# Shaping a minibinder for a bacterial YdhG-like protein

The target is a bacterial YdhG-like domain-containing protein: MTPPPPITDPGVAAVFQAYPEPLRERLLALRTLVYEAAPSPLTESLKWGQPAWRRTDGRGTTVRLDALKGVDGGHALYVHCQTSLVDTFRGLYGDQLRFEGDRAILLSLDQPAPREALAHCIGLALSYRT

The starting design is a 93-residue minibinder: HSERRIYAPVIEVFPRDAREFRRKIERAKRRLEREYGKLFRMAIAKEKRKVRGYHHFKLHVRVLDRRVYERVKRELRRFFRRLGVYFRIREMV

The two are predicted to dock like this:
């Protein structure tokens, strides 16, 4: 019921505006989910040209979203590659989610977003550390 | 009455011997996942830094049933006590 904060970073706004529909709508919905899963206030910015979120207090790791180039409707949620997060996600959700390497959850418009699994994974990333 | 949700505690464990603990917890994980099927998953993560000379593991748990969750908590507590390892269970609301 709580809407996410509006996008105030002009670079982030430009990136979301550039996504084609219906992918933009999906990625905006995932942005909402990031805020819903957040344990504390987030700072929104661009990292490597991608929308990115990290707790404003500097704890946790950065979560990123982007479209996959060359894959129709493909998109991904990224975490830091030097963490054990994707291995953890694979152990918890390997039967529901697809992964790439040690940094990405792969998503497709062909299926509804698996909201509970994604919210859990996002929360773990934003709470990563002690 | 209540909404069905995921029970997803994080269990922190601090063994002296990381390799021995990993071997034993992997075996326990396989046993529990076999017993409870889709209702239980656990992911084992070893943290890079030690705490006060002890290794630090985080066990990420996902349980889909309240009764299974309560049983798994009891079984894991017994398991850690038998091993003589310090642990903390952090439950999310």
């Amino acid at each position: 019921m709580t809407p996410p904060p509006p996008i105030t970073d002009p670079g982030v706004a430009a990136v979301f505006q550039a996504y084609p529909e219906p992918l933009r709508e999906r990625l905006l919905a995932l942005r909402t989910l990031v805020y819903e899963a957040a344990p504390s206030p987030l700072t929104e910015s661009l990292k490597w040209g991608q929308p990115a979120w990290r707790r404003t207090d500097g704890r946790g790791t950065t979560v990123r979203l982007d479209a996959l180039k060359g894959v129709d409707g493909g998109h991904a949620l990224y975490v830091h590659c030097q963490t054990s997060l994707v291995d953890t996600f694979r152990g918890l959700y390997g039967d529901q989610l697809r992964f790439e390497g040690d940094r990405a959850i792969l998503l497709s418009l062909d299926q509804p977003a698996p909201r509970e699994a994604l919210a859990h994974c996002i929360g773990l990333a934003l709470s990563y550390r002690t | 009455h209540s909404e069905r949700r995921i029970y997803a505690p994080v269990i922190e464990v601090f063994p002296r011997d990381a390799r021995e603990f990993r071997r034993k917890i992997e075996r326990a994980k396989r046993r529990l996942e076999r017993e409870y099927g889709k209702l239980f998953r656990m992911a084992i993560a070893k943290e890079k830094r030690k705490v006060r000379g002890y290794h630090h593991f985080k066990l990420h748990v996902r349980v889909l049933d309240r009764r299974v969750y309560e049983r798994v908590k009891r079984e894991l507590r017994r398991f850690f006590r038998r091993l003589g390892v310090y642990f903390r269970i952090r439950e999310m609301v």

The site combines a helical surface, including target T88, G91, L92, Y93 and H120, with loops bearing target D95, Y128, R129 and T130. The binder lays its second and third strands across the area around target L92. All structures and binding changes here come from computer predictions, with nothing measured at the bench.

Each design mutates the working design, meaning the best binder so far, and its mutations are dropped unless it takes over that role. Residues belong to the binder unless marked as the target's.

## The central strands and the adjoining loop

Q: What happens when R41Y/A43W puts two aromatic rings on strand 2?

A: Predicted affinity is far lower. R41 originally pairs with target D95 and rests on target L92, while A43 nestles against target T88, G91 and L92. The mutant cannot be placed reliably. Tryptophan may be too bulky, though losing arginine could also matter.

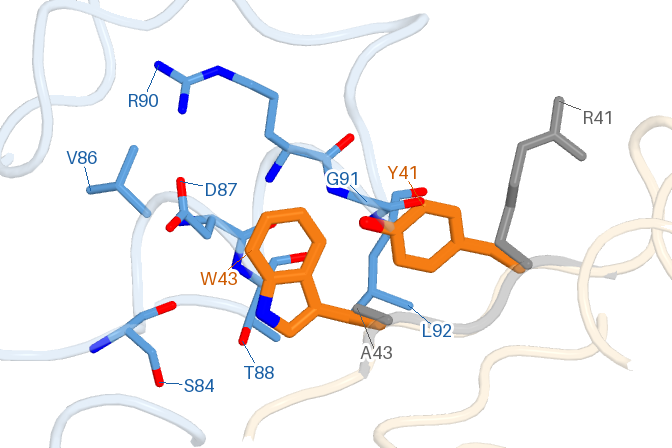
R41Y/A43W overlaid on the earlier pose near target T88, G91 and L92, with old side chains gray, new ones orange and target residues blue. Each close-up shows one of several predicted models, with close polar atoms joined by dashes; only those that persist from model to model count as bonds in the text.

Q: How does E47R/V61T, in a loop and strand 3, fare?

A: It outperforms the start in silico and becomes the working design. E47 has no lasting partner, whereas R47 hydrogen-bonds to the backbone of target R129. Position 61 only grazes target L92 and H120 either way, and R62 gains a salt bridge to target D95. Arginine's reach may help, but the two mutations are not separated.

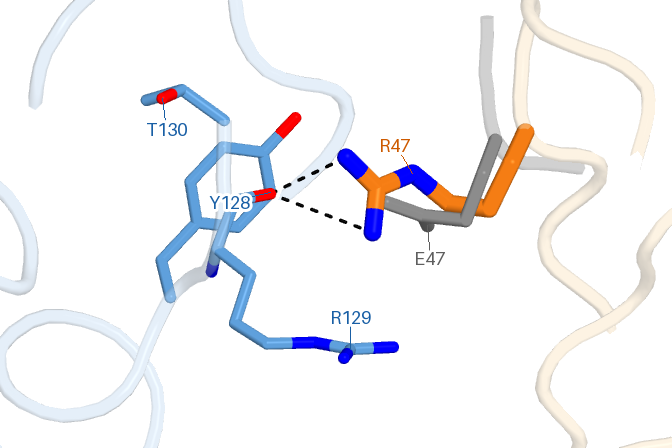
E47R beside target Y128, R129 and T130.

Q: What does reversing a charge on strand 3 with K58E do?

A: Predicted affinity is about the same. K58 sits near the similarly positive target R129, and E58 turns that into a salt bridge. An exposed ion pair may gain little because both partners are already well hydrated.

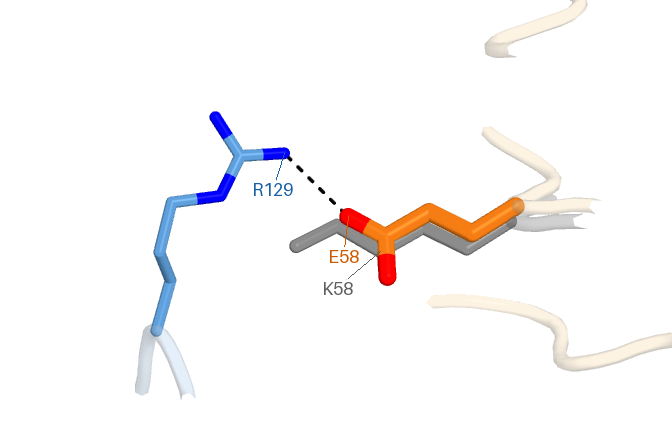
K58E beside target R129.

Q: And M42I, which puts a branched side chain on strand 2?

A: The score shows no real difference. Methionine brushes target G91 and L92, and isoleucine brushes only the latter, so there seems little to gain or lose.

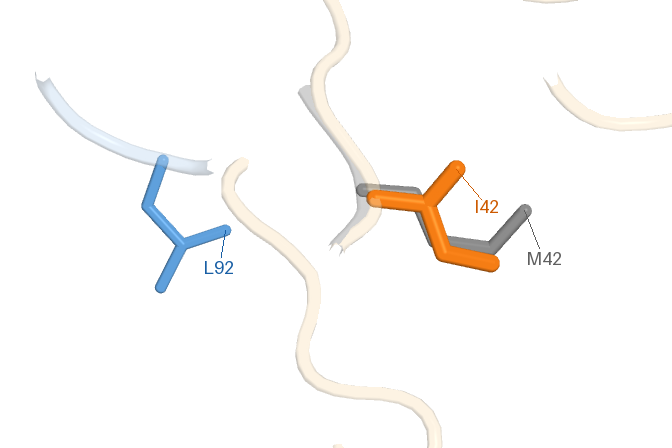
M42I near target L92.

Q: What follows from R41V/R47E, which replaces two arginines?

A: The pair is predicted to diminish binding. V41 still lies against target L92, but the salt bridges from R41 and R62 to target D95 disappear. Position 47 trades its bond to the target R129 backbone for hydrogen bonds to target S84 and Y128, which apparently do not cover the losses.

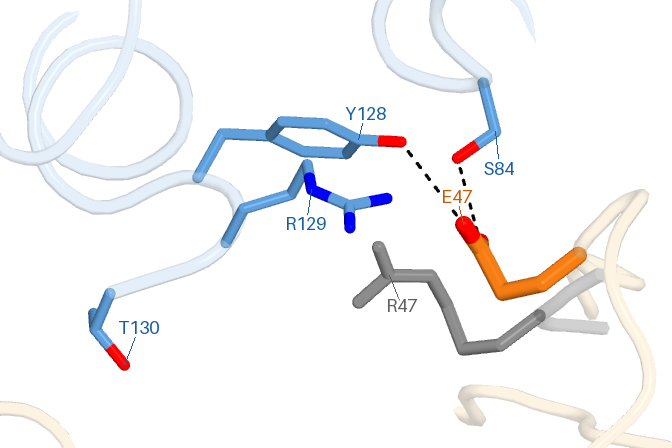
R47E with target S84, Y128, R129 and T130.

Q: Suppose two loop positions become more hydrophobic, through A8I/R47Y?

A: This design is inferior by the score. I8 meets target H120 as alanine does, while Y47 gives up the backbone hydrogen bond and merely skims target Y128 and R129. That loss is a plausible cause, though the bulkier I8 may contribute.

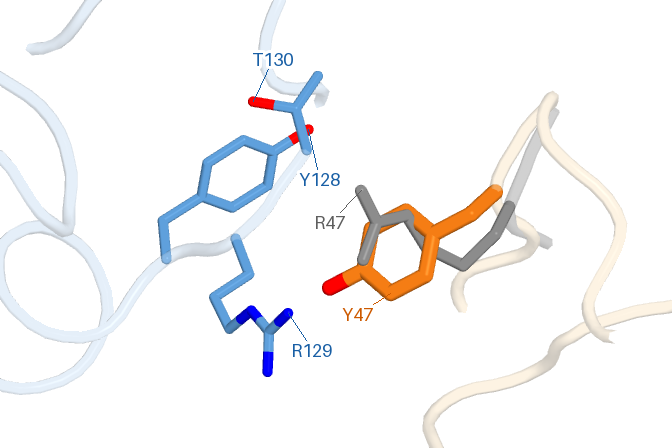
R47Y near target Y128, R129 and T130.

Q: What about aliphatic side chains in strand 2 and the loop, with A43L/R47I?

A: It underperforms badly in silico. No trustworthy bound arrangement emerges to replace A43's fit against target T88, G91 and L92 or R47's backbone bond. Position 43 has again been enlarged, which suggests crowding: a glycine such as target G91 lets a partner approach very closely.

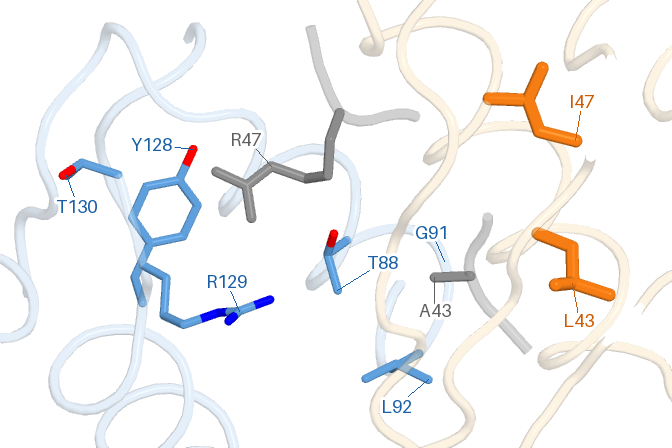
A43L/R47I overlaid on the earlier pose, with target T88, G91, L92 and Y128 to T130.

## The rim and positions behind it

Q: How does K58D/F80L, in strand 3 and helix 2, compare?

A: It is predicted to boost binding, and both mutations enter the working design. Neither new residue holds a steady target contact, and R47 loses its backbone bond. Removing lysine may ease repulsion from target R129, yet K58E does that without benefit. L80 might adjust the binder's own packing, but the contacts leave the gain unexplained.

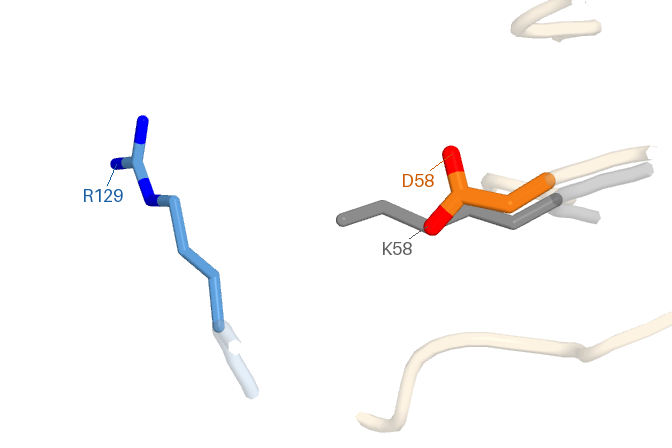
K58D near target R129.

Q: Does R90F, on strand 4, make a difference?

A: Yes, predicted affinity is lower. Neither side chain steadily engages the target here. Elsewhere, E12 gains a salt bridge to target R129 and R47 regains its backbone bond, so the contacts do not account for the decline.

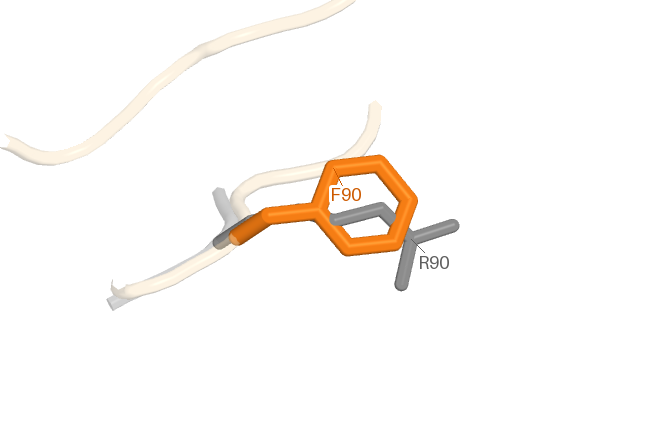
R90F, with no target residue near enough to draw.

Q: What if K38E/D58K reverses one charge in a loop and another on strand 3?

A: The design ties with the working design in silico. Both positions lack stable target contacts before and after, while I6 picks up target Y93 and R47 bonds to the target R129 backbone. Tolerating lysine again hints that F80L matters to the earlier gain, although K38E clouds the comparison.

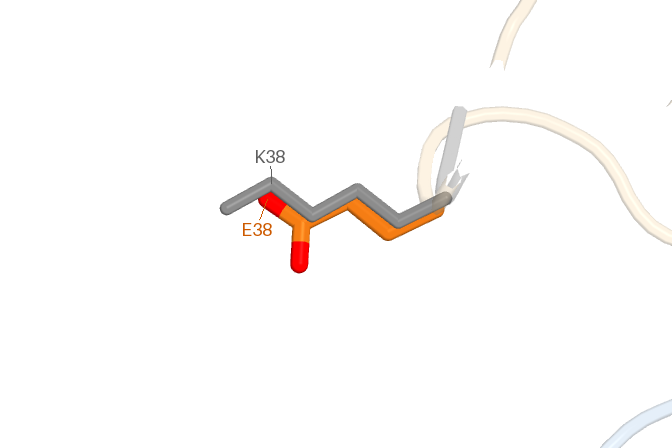
K38E, with no target residue within drawing range.

## Around target L92 and the target's tail

Q: Where does R41K/M42W, on strand 2, lead?

A: It is predicted to diminish binding sharply. K41 keeps the charge and the contact with target L92 but loses the bridge to target D95. W42, like methionine, hardly reaches target G91 and L92. Both H60's packing and R62's backbone bond at target L92 vanish, despite gains at target Y128 and R129. Either mutation could be unsettling the central strands.

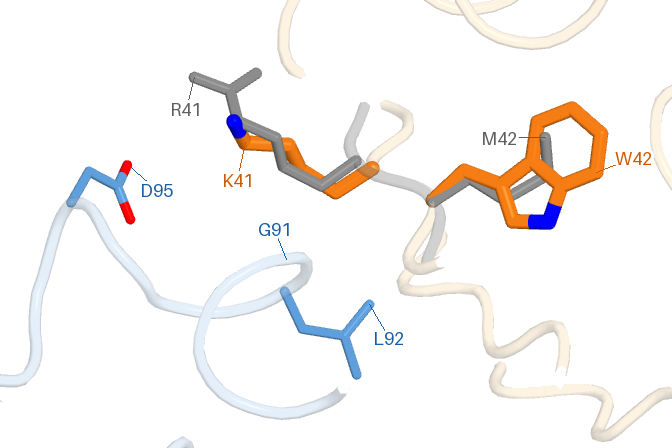
R41K/M42W with target G91, L92 and D95.

Q: What does the loop mutation R47E do by itself?

A: Predicted binding holds about level. In this working design, R47 leans on target T130 but sits near the positive target R129 without its backbone bond. E47 finds no regular partner, while K46 engages target Q82 and S84 and K48 meets target T130, perhaps compensating.

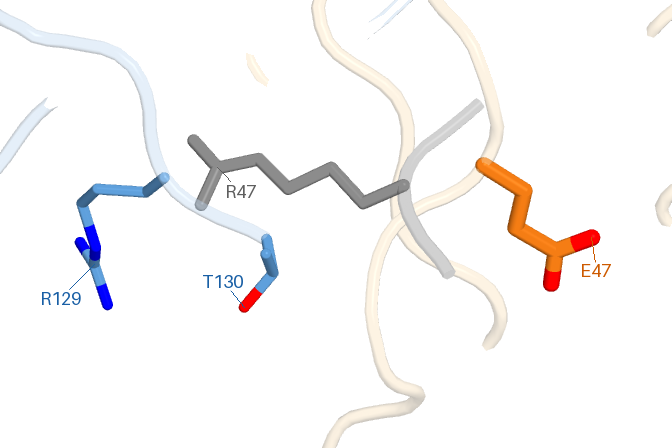
R47E near target R129 and T130.

Q: How do the smaller polar residues of R49T/R62S, in the loop and strand 3, perform?

A: They underperform in silico. T49 loses only a glancing touch on target T130. S62 packs against and hydrogen-bonds to target Y93, but lacks arginine's bridge to target D95 and its packing and backbone bond at target L92. H60 also leaves that leucine. Position 62 is the likelier cause, though it is not isolated.

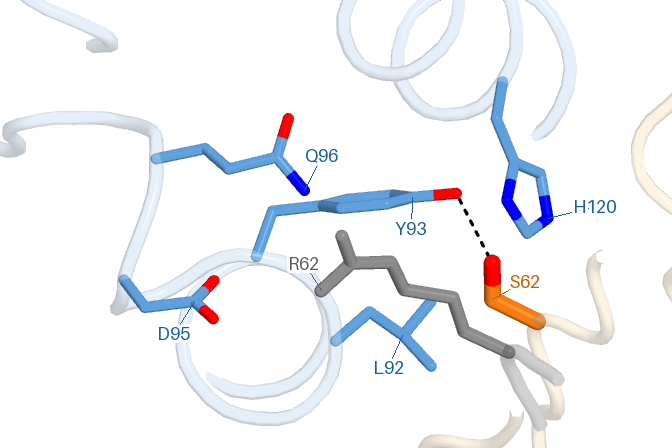
R62S among target L92, Y93, D95 and H120.

Q: What comes of trimming two loop residues with E3S/K48G?

A: Predicted affinity is lower. Position 3 grazes target E116 either way, and G48 loses faint contacts with target Q82 and T130. Such small changes explain little, although glycine may make the loop more flexible and costlier to order.

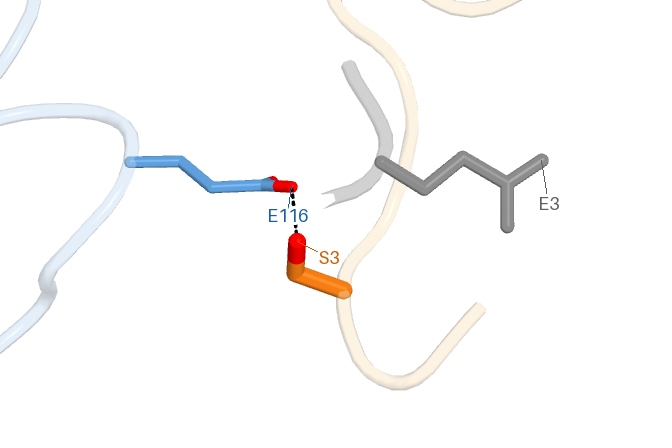
E3S near target E116, with the earlier binder overlaid on the new pose.

Q: And R49K, which keeps the loop's charge?

A: By the score, the two designs are comparable. Arginine only just reaches target T130 and lysine makes no persistent contact, so that touch appears dispensable.

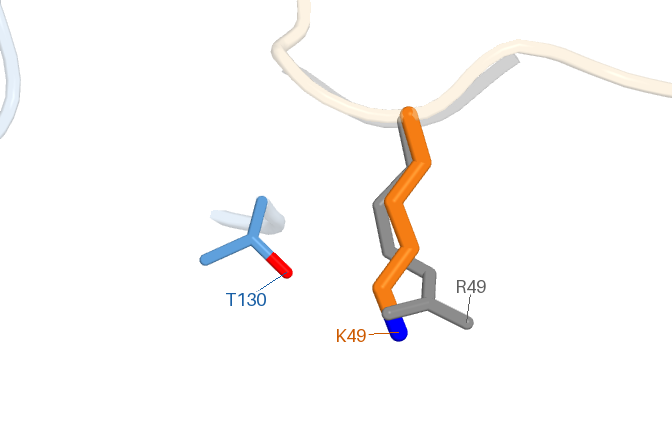
R49K near target T130.

Q: What happens when H60S removes a ring from strand 3?

A: The result is superior by the score and becomes the working design. Histidine presses on target T88 and L92, whereas serine only brushes these and target L124. R62 lets go of target L92, but R47 now lies against target Y128 and hydrogen-bonds to both it and the target R129 backbone. The smaller residue may let the binder settle toward the target's tail.

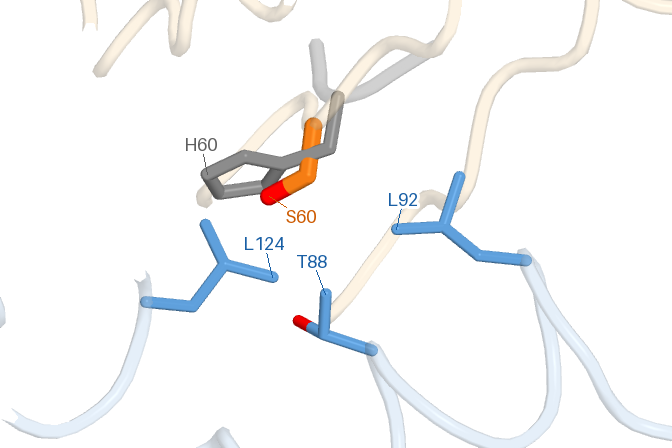
H60S with target T88, L92 and L124.

## Strand 4 and the wider binding face

Q: Does neutralizing a strand 4 charge with R88Q matter?

A: Predicted affinity is essentially unchanged. Glutamine replaces a like-charge encounter with target R129 by a hydrogen bond. As with K58E, a more agreeable pairing with this arginine brings no evident advantage.

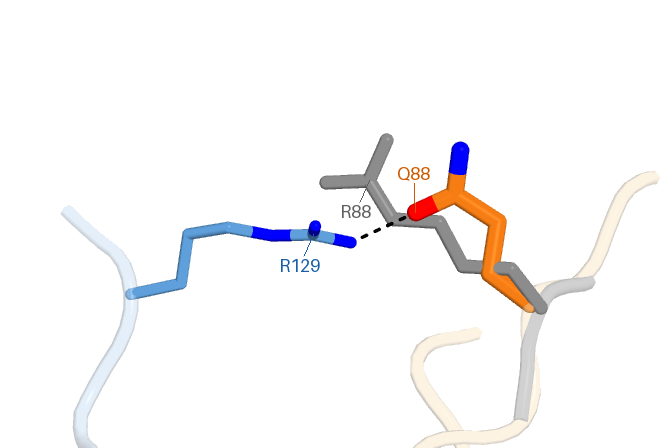
R88Q beside target R129.

Q: How does R47E fare with S60 in place?

A: Here it is predicted to diminish binding. E47 keeps none of arginine's contacts with target Y128 and R129, and D58 loses a hydrogen bond to target S84. New contacts from K46 and K48 seem insufficient. The same mutation is neutral earlier, probably because R47 is less well anchored there.

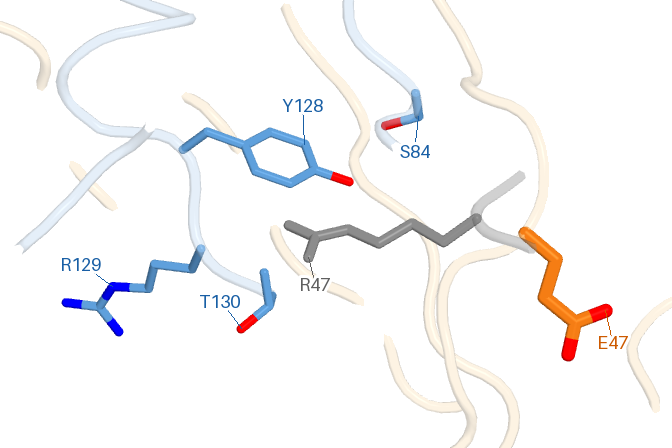
R47E among target S84, Y128, R129 and T130.

Q: What is the effect of A43L/M92V, in strand 2 and near the binder's C terminus?

A: The design is far inferior by the score. Beforehand, A43 fits against target T88, G91 and L92, and M92 covers target G123 and L124. Afterward, no dependable complex is predicted. Crowding at position 43 again fits, but shortening M92 may share the blame.

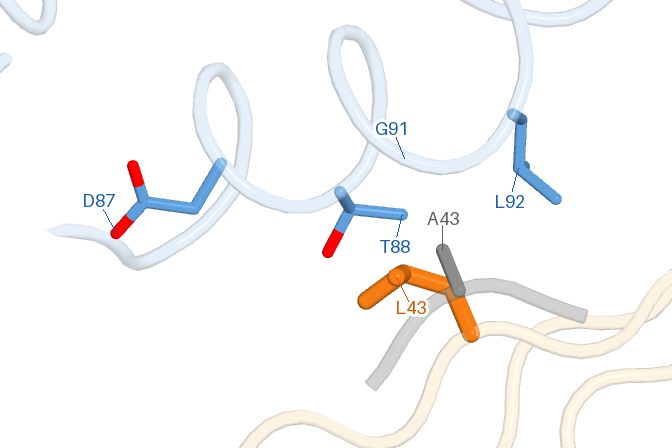
A43L overlaid on the earlier pose near target D87, T88, G91 and L92.

## The whole interface

The best design carries E47R/K58D/H60S/V61T/F80L. Its interface is confidently modelled, and its predicted affinity is far higher than that of the start.

Its sequence is: HSERRIYAPVIEVFPRDAREFRRKIERAKRRLEREYGKLFRMAIAKRKRKVRGYHHFDLSTRVLDRRVYERVKRELRRFLRRLGVYFRIREMV

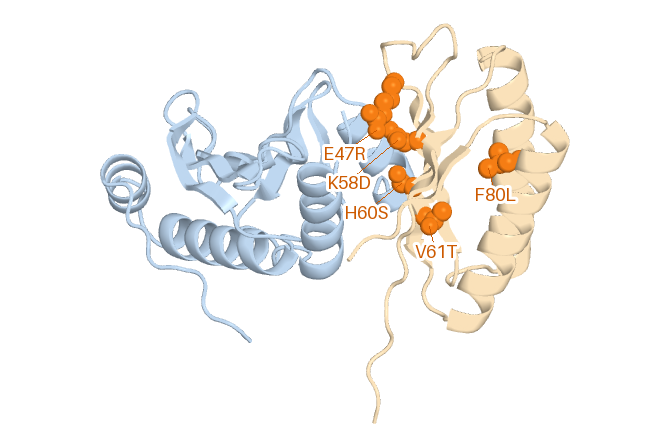
The final complex, with the target pale blue, the binder pale orange and side chains that differ from the start as orange spheres.

The predictions favor small side chains facing target T88, G91 and L92. Serine outperforms histidine at 60, and every design that enlarges A43 loses a reliable fit, though always alongside another mutation. Around this center, I6, A8, A45 and M92 supply nonpolar packing against target E116, H120, D87 and G123/L124, respectively.

Toward the edges, the predictions favor arginine. R47 matters when it can reach target Y128 and the target R129 backbone. R90 is preferred over phenylalanine and ends up bonding to the target S127 backbone. Designs replacing R41 or R62 all underperform, again with companion mutations. In the final model these two rest on target L92 and Y93, without their earlier bridges to target D95.

The modelled results argue against bulk at 43, against stripping those arginines and, more tentatively, against glycine at 48. They also give little reason to chase side-chain pairings with target R129 from positions 58 or 88. What they favor is a close-fitting center flanked by long side chains that can both pack and donate hydrogen bonds.